Q: The target is a peptidase inhibitor family I36 protein from Nocardia, possibly one domain of it, and the binder is a 94-residue minibinder.

Target: MFLVGAPEAAAAPSCPNGSVCMWTGANYTGRMLEWIPVVDSTSCVLTYPKGGAARSVVNRSGQSLTFWESSNCNGRHTNGATSFSDLGFDAYSVHWCRQC

Starting design: LSPKDQALLEALGKAQVIAMNADSLEDAKKMIREAFPDKEVAKKFIEWADEMESVESFIKDLNEAMRAVISGSLSHLSTKRAKKHFNALKKHFQ

Predicted structure:
Amino acid sequence: MFLVGAPEAAAAPSCPNGSVCMWTGANYTGRMLEWIPVVDSTSCVLTYPKGGAARSVVNRSGQSLTFWESSNCNGRHTNGATSFSDLGFDAYSVHWCRQC
Amino acid sequence: LSPKDQALLEALGKAQVIAMNADSLEDAKKMIREAFPDKEVAKKFIEWADEMESVESFIKDLNEAMRAVISGSLSHLSTKRAKKHFNALKKHFQ
């Protein structure tokens, strides 16, 4: 059996400190968007514009974020964990969580 | 970061959130026009968006620019287009 050091689209080595990395597929697969949440906002933010959603996430921003299944920060959502190899749903929005 | 670098970083982050919420580049430009009190800043982001092929590519350029501010290195800017617009914007914040 060969252990192939396949290029992992893995969050840990490729998600820089200060960033949120979001993937359209589970287990850090698919298209990836890196977001640097430097502005604290009350606005609901779409996770991946135009036909995408986040399915796995690494949050290295130091900020608490809630990922929501809806596009308007409602409904099924994440707890306060910082990384998810599979959210269990497609997350279409994210919001800064001050009270998670 | 210096106060000027922090202000630049915050402007880039604001534009990126706008782009993430936009339906199209046209929509992003409309929102940028209304969102920035400093109309020269708005103009420079609109000029940047005008050269992009998609909202997704604009978001990527803005991310590279934020990395450049954080690191102090232009190496994060992968295209001549991104370097041009980043430098023009940075000059405004000097």
């Amino acid at each position: 059996m060969f252990l192939v050091g396949a290029p992992e689209a893995a969050a840990a080595p490729s998600c820089p400190n200060g960033s949120v990395c979001m993937w359209t597929g589970a287990n850090y697969t698919g298209r990836m968007l890196e977001w640097i949440p430097v502005v604290d906002s009350t606005s609901c933010v779409l996770t991946y514009p135009k036909g995408g959603a986040a399915r796995s996430v690494v949050n290295r921003s130091g900020q608490s974020l809630t990922f929501w299944e809806s596009s308007n920060c409602n409904g099924r959502h994440t707890n306060g964990a910082t990384s998810f190899s599979d959210l269990g749903f497609d997350a279409y929005s994210v919001h800064w969580c001050r009270q998670c | 970061l210096s106060p000027k670098d922090q202000a630049l970083l915050e402007a880039l982050g604001k534009a990126q959130v706008i782009a993430m919420n936009a339906d199209s580049l046209e929509d992003a430009k409309k929102m940028i026009r209304e969102a920035f009190p400093d109309k020269e800043v708005a103009k420079k982001f609109i000029e940047w968006a005008d050269e992009m092929e998609s909202v997704e590519s604009f978001i990527k350029d803005l991310n590279e620019a934020m990395r450049a501010v954080i690191s102090g290195s232009l190496s994060h800017l992968s295209t001549k287009r991104a370097k041009k617009h980043f430098n023009a914007l940075k000059k405004h914040f000097q």

How does the design sit?

A: It binds through helices 1 and 4. From helix 1, Leu9 rests on target Val38, Gln16 and Met20 on target Trp35, and Val17 and Met20 on target Val45, while Asn21 hydrogen-bonds to the target backbone. From helix 4, Val55 and Ile59 meet target Pro49, Asn63 and Met66 meet target Ile36, and Glu56 and Arg67 form salt bridges with target Arg31 and Glu34, respectively. All structures and effects here come from computational prediction, not measurement.

Q: With that design as the reference, what does L9S do to the binder? Leu9 lies against target Val38.

A: The candidate is predicted to bind more weakly. Serine only grazes Val38, and binder Ile59 loses its contact with target Leu33. Serine is probably too small and polar to cover the valine.

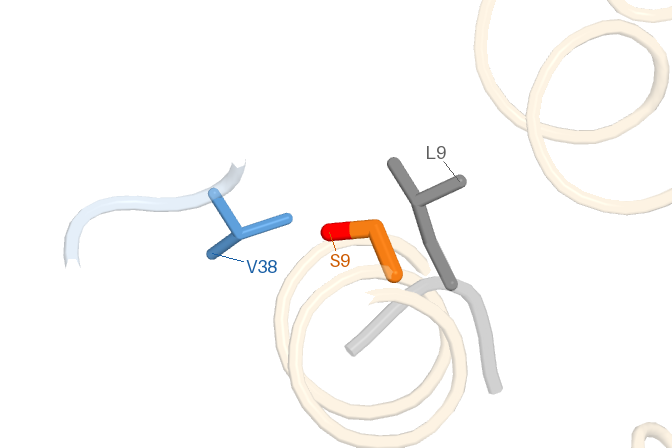
L9S beside target Val38, with the old side chain gray, the new one orange and target residues blue. These views use one predicted model apiece and draw its polar contacts as dashes; the text follows the consensus of the predictions, so the two can differ.

Q: And I70F, in helix 4? Ile70 has no consistent target contact.

A: This candidate is predicted to bind more tightly and becomes the reference. Phe70 just reaches target Ile36. The larger ring may extend the hydrophobic surface, though so light a contact explains little.

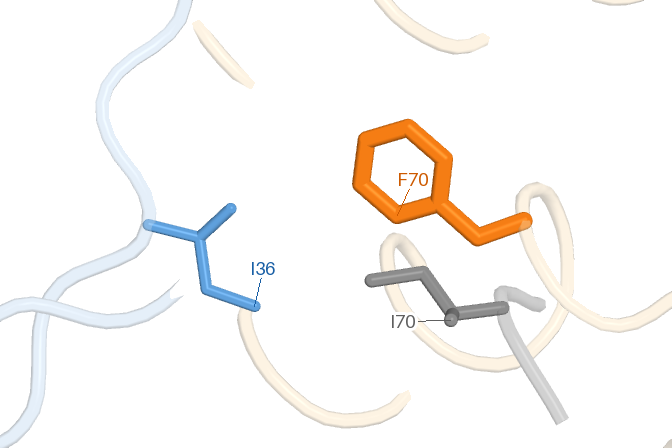
I70F beside target Ile36.

Q: In this reference, binder Ile59 rests on target Pro49. What about I59V?

A: It is predicted to bind more weakly. Val59 only brushes target Leu33 and Glu34, which suggests that the shorter side chain cannot reach the proline.

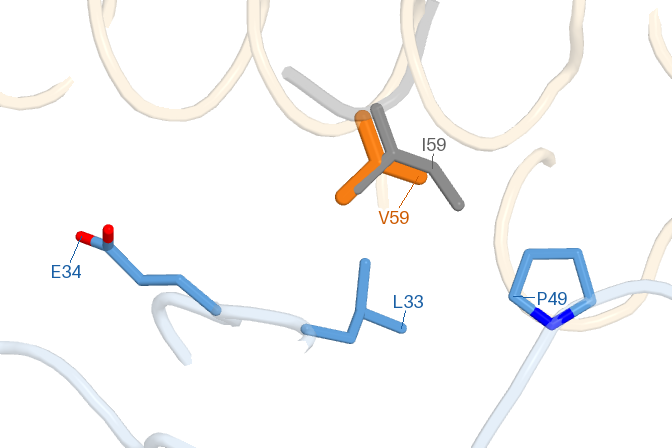
I59V with target Leu33, Glu34 and Pro49.

Q: A22L changes a binder loop residue that lightly touches target Pro49. What happens?

A: The prediction is that it binds far more weakly. Leu22 makes no lasting target contact. The loop may lack room for leucine, but the contacts do not establish that.

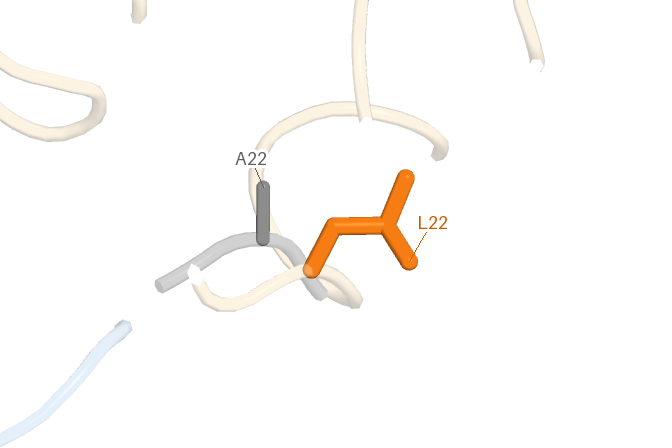
A22L, with no target residue near enough to draw.

Q: What about V17N, where helix 1 leans on target Val45?

A: Predicted to bind more tightly, this candidate becomes the reference, now I70F/V17N. Asn17 hydrogen-bonds to target Trp35 and the backbone of target Val39, and binder Phe70 settles onto target Ile36. The amide probably satisfies polar groups that valine cannot.

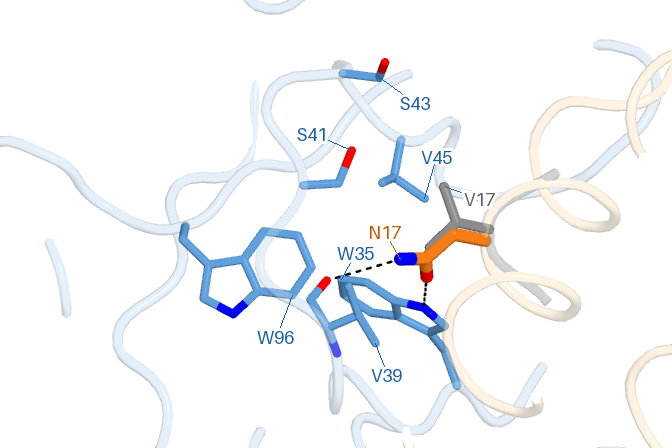
V17N with target Trp35, Val39, Ser41, Ser43, Val45 and Trp96.

Q: Binder Met31, in helix 2, has no regular target contact. How does M31K fare?

A: It is predicted to bind more weakly. Lys31 finds no steady partner on the target either, and binder Phe70 loses its packing against target Ile36. The effect seems indirect, perhaps through the binder's own fold.

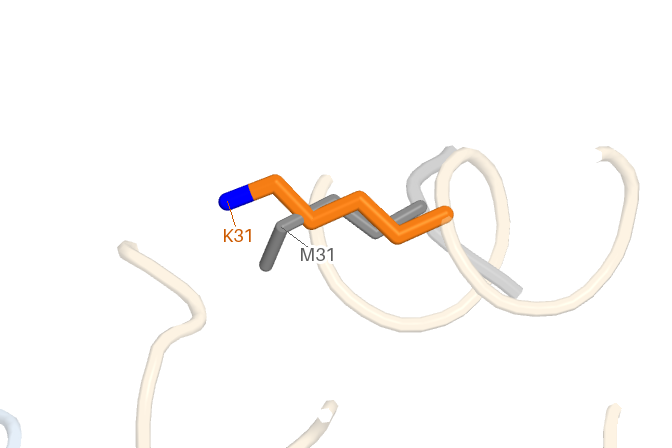
M31K, with no target residue near enough to draw.

Q: And V55W? Binder Val55 sits against target Pro49.

A: That candidate is predicted to bind much more weakly. Trp55 still rests on Pro49, so the contacts leave the loss unexplained, although the bulky ring may be hard to accommodate.

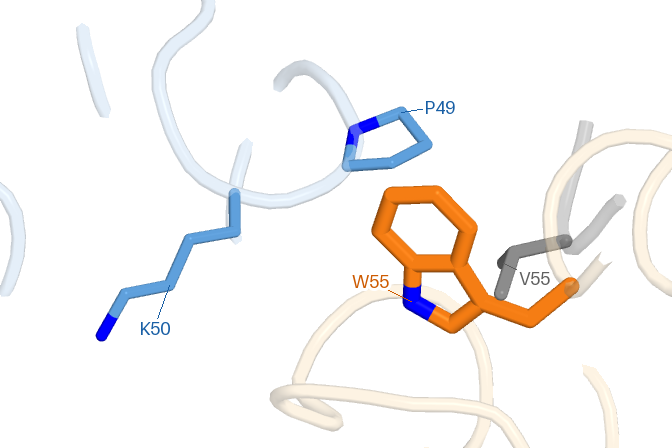
V55W with target Pro49 and Lys50.

Q: Binder Gln16 lies on target Trp35 and hydrogen-bonds to the backbone of target Ile36. What does Q16H do?

A: With histidine, the design is predicted to bind more weakly. His16 keeps both interactions and adds packing on Ile36, and binder Asn63 gains a hydrogen bond to target Glu34. However, binder Glu10 and Asn17 both lose their hold on target Val39, which may outweigh those gains.

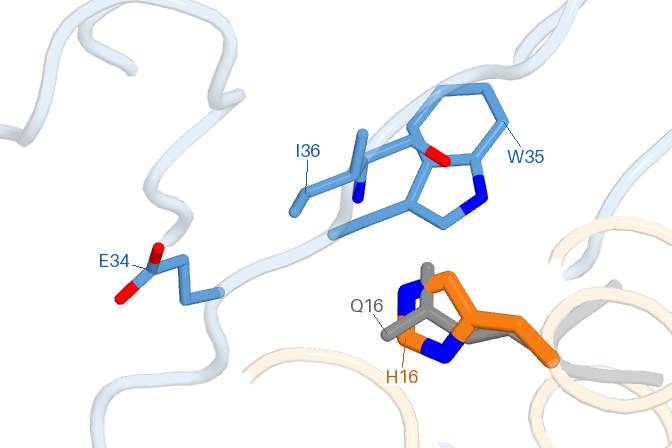
Q16H with target Glu34, Trp35 and Ile36.

Q: What about N21Y? Binder Asn21 hydrogen-bonds to the backbone of target Cys44 and Leu46.

A: It is predicted to bind far more weakly. No reliable bound arrangement emerges, so its contacts cannot be read. Tyrosine probably cannot reproduce the compact amide's hydrogen bonds.

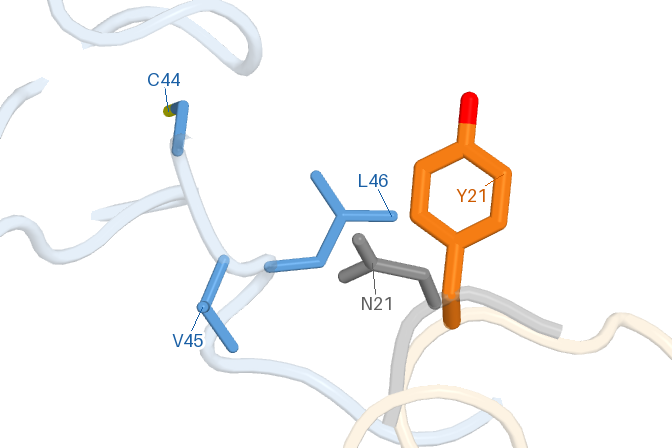
N21Y with target Cys44, Val45 and Leu46.

Q: And N17F, replacing the asparagine bonded to target Trp35 and Val39?

A: This too is predicted to bind far more weakly, and the binder's placement is uncertain. A phenyl ring cannot make those hydrogen bonds and may be too large for a site that accepts valine or asparagine.

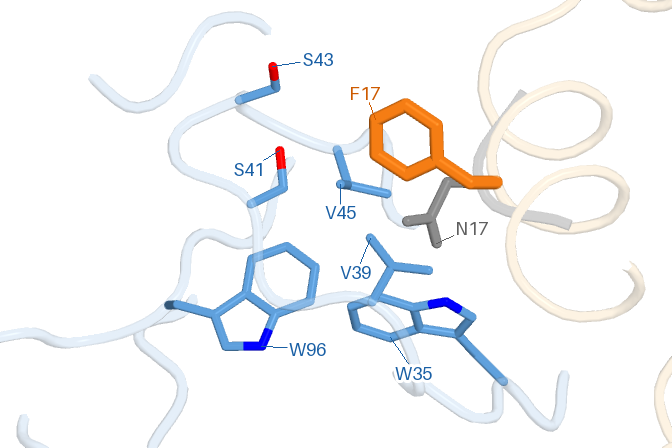
N17F with target Trp35, Val39, Ser41, Ser43, Val45 and Trp96.

Q: Binder Glu10, in helix 1, rests on target Val39. What does E10I do?

A: Predicted binding is about unchanged, and the reference keeps Glu10. Ile10 only skims Val39, and binder Phe70 no longer packs against target Ile36. Added hydrophobicity apparently brings no benefit here.

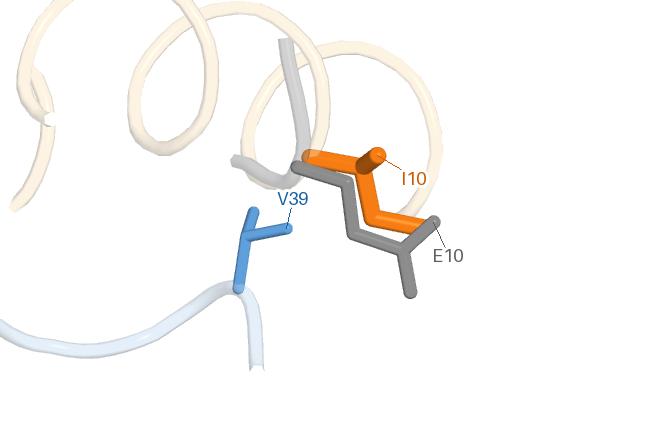
E10I beside target Val39.

Q: What about A19L, in helix 1? Ala19 makes glancing contact with target Pro49.

A: The candidate is predicted to bind more tightly, so the reference becomes I70F/V17N/A19L. Leu19 still only grazes Pro49, leaving no explanation in the contacts. Better packing within the binder is one possibility.

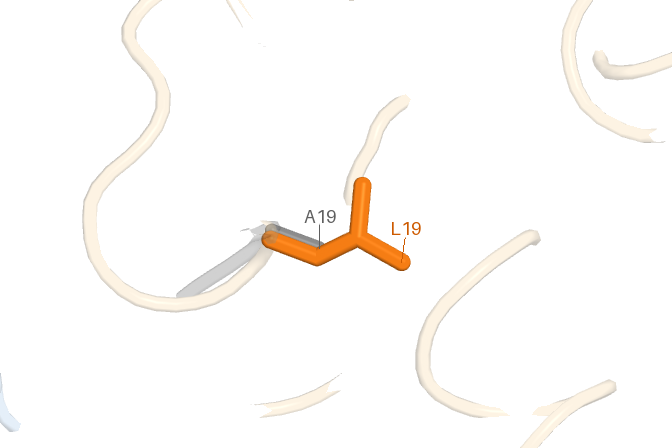
A19L, with no target residue near enough to draw.

Q: How does I59R fare, replacing the isoleucine on target Pro49?

A: It is predicted to bind much more weakly. Arg59 lies on target Leu33 instead. Binder Gln16 gains packing on target Ile36, but binder Val55 and Asn63 lose theirs on target Pro49 and Glu34, and binder Asn17 loses its bond to target Val39. As with valine, leaving the proline seems costly, and the long, charged side chain may also shift the interface.

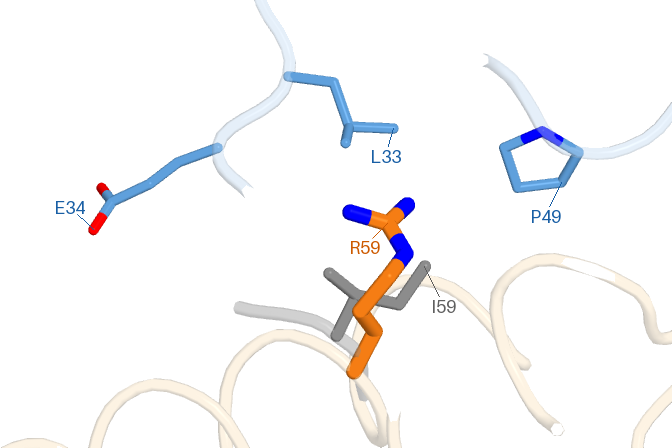
I59R with target Leu33, Glu34 and Pro49.

Q: N21S puts a smaller polar residue where asparagine bonds to target Cys44 and Leu46. What follows?

A: The design is predicted to bind far more weakly. Ser21 touches Leu46 but makes neither backbone bond. Binder Asn17 trades its bond to target Val39 for packing on target Val45, binder Ile59 picks up target Leu33, and binder Phe70 slips from target Ile36. A short hydroxyl side chain probably cannot bridge the backbone as the amide does.

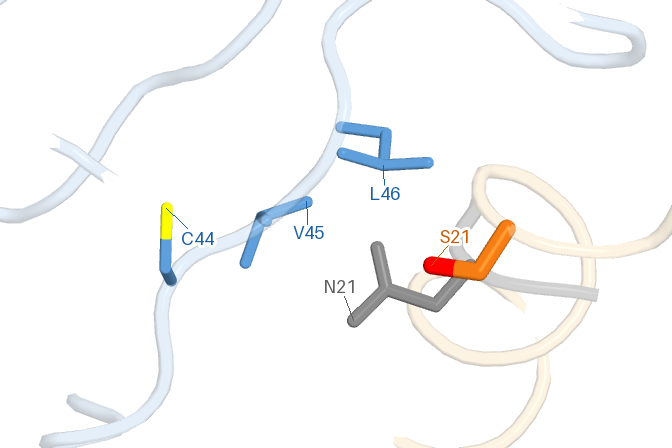
N21S with target Cys44, Val45 and Leu46.

Q: What does E10I do in the reference carrying Leu19? Binder Glu10 still rests on target Val39.

A: Here it is predicted to bind more weakly. Ile10 merely brushes target Val38, and losing Val39 may account for the drop. A substitution's effect can depend on the surrounding sequence.

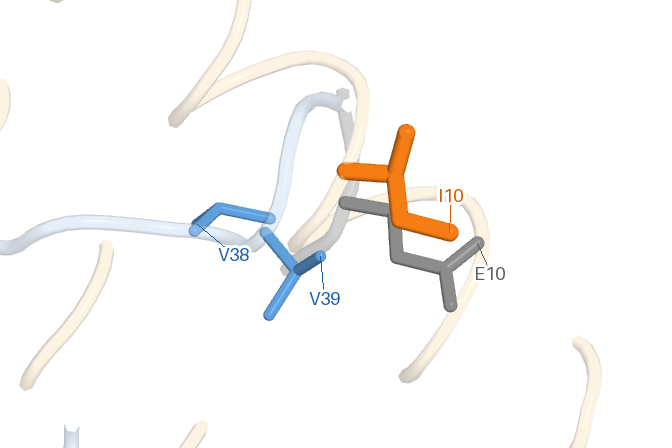
E10I with target Val38 and Val39.

Q: And N21F, at the asparagine bonded to the backbone of target Cys44 and Leu46?

A: This candidate is predicted to bind much more weakly. Phe21 lies against Leu46 without either hydrogen bond, and binder Asn17 loses its bond to target Val39. Packing apparently cannot replace the amide.

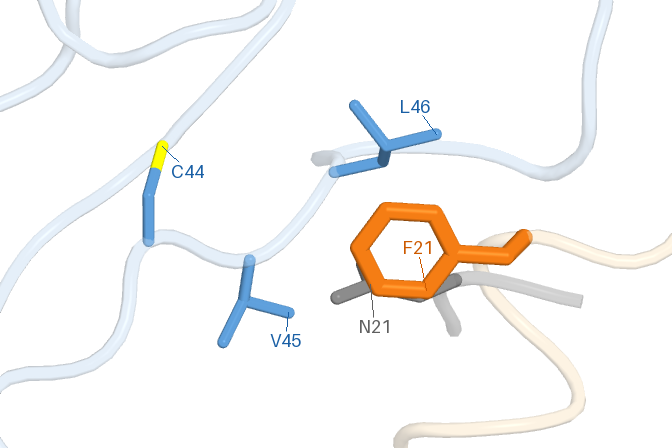
N21F with target Cys44, Val45 and Leu46.

Q: What about L9K, replacing the leucine on target Val38?

A: With lysine, the design is predicted to bind far more weakly. Lys9 hardly reaches Val38, and binder Glu10 and Asn17 lose their interactions with target Val39. Together with serine, this suggests that the position needs a hydrophobic side chain, and that length alone is not enough.

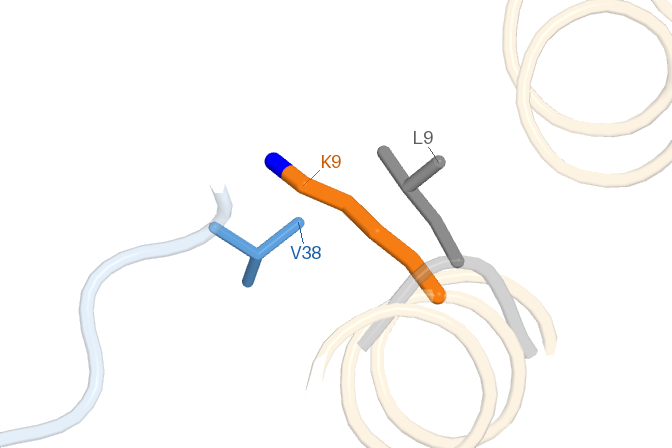
L9K beside target Val38.

Q: Which design comes out best?

A: I70F/V17N/A19L, which is predicted to bind far more tightly than the start, with a confidently modelled interface.

Final design: LSPKDQALLEALGKAQNILMNADSLEDAKKMIREAFPDKEVAKKFIEWADEMESVESFIKDLNEAMRAVFSGSLSHLSTKRAKKHFNALKKHFQ

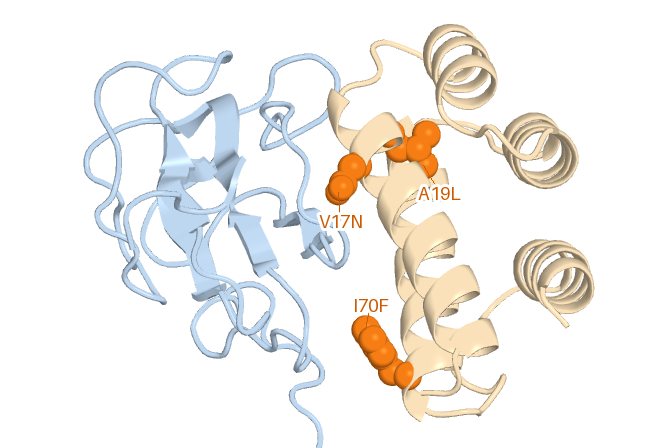
The final complex, with the target pale blue, the binder pale orange and the side chains of I70F/V17N/A19L as orange spheres.

Q: What does this target want from a binder?

A: The predictions favor two asparagines on binder helix 1: Asn21 bonding to the backbone of target Cys44 and Leu46, and Asn17 bonding to target Trp35 and the backbone of target Val39. Around them, they favor hydrophobic Leu9 on target Val38, Glu10 on target Val39 and Gln16 on target Trp35. Binder Met20 covers target Leu33, Trp35, Val45 and Thr47, though no candidate tests it.

On helix 4, they favor branched aliphatic Val55 and Ile59 against target Pro49, and aromatic Phe70 against target Ile36. Binder Asn63, Met66 and Arg67, also untested, hold the stretch from target Glu34 to Ile36. Leucine is preferred to alanine at binder position 19 despite little direct contact.

The predictions argue against replacing binder Asn21, and against aromatic bulk at binder positions 17 or 55, polar residues at 9, a shorter or charged residue at 59, leucine at 22 and lysine at 31.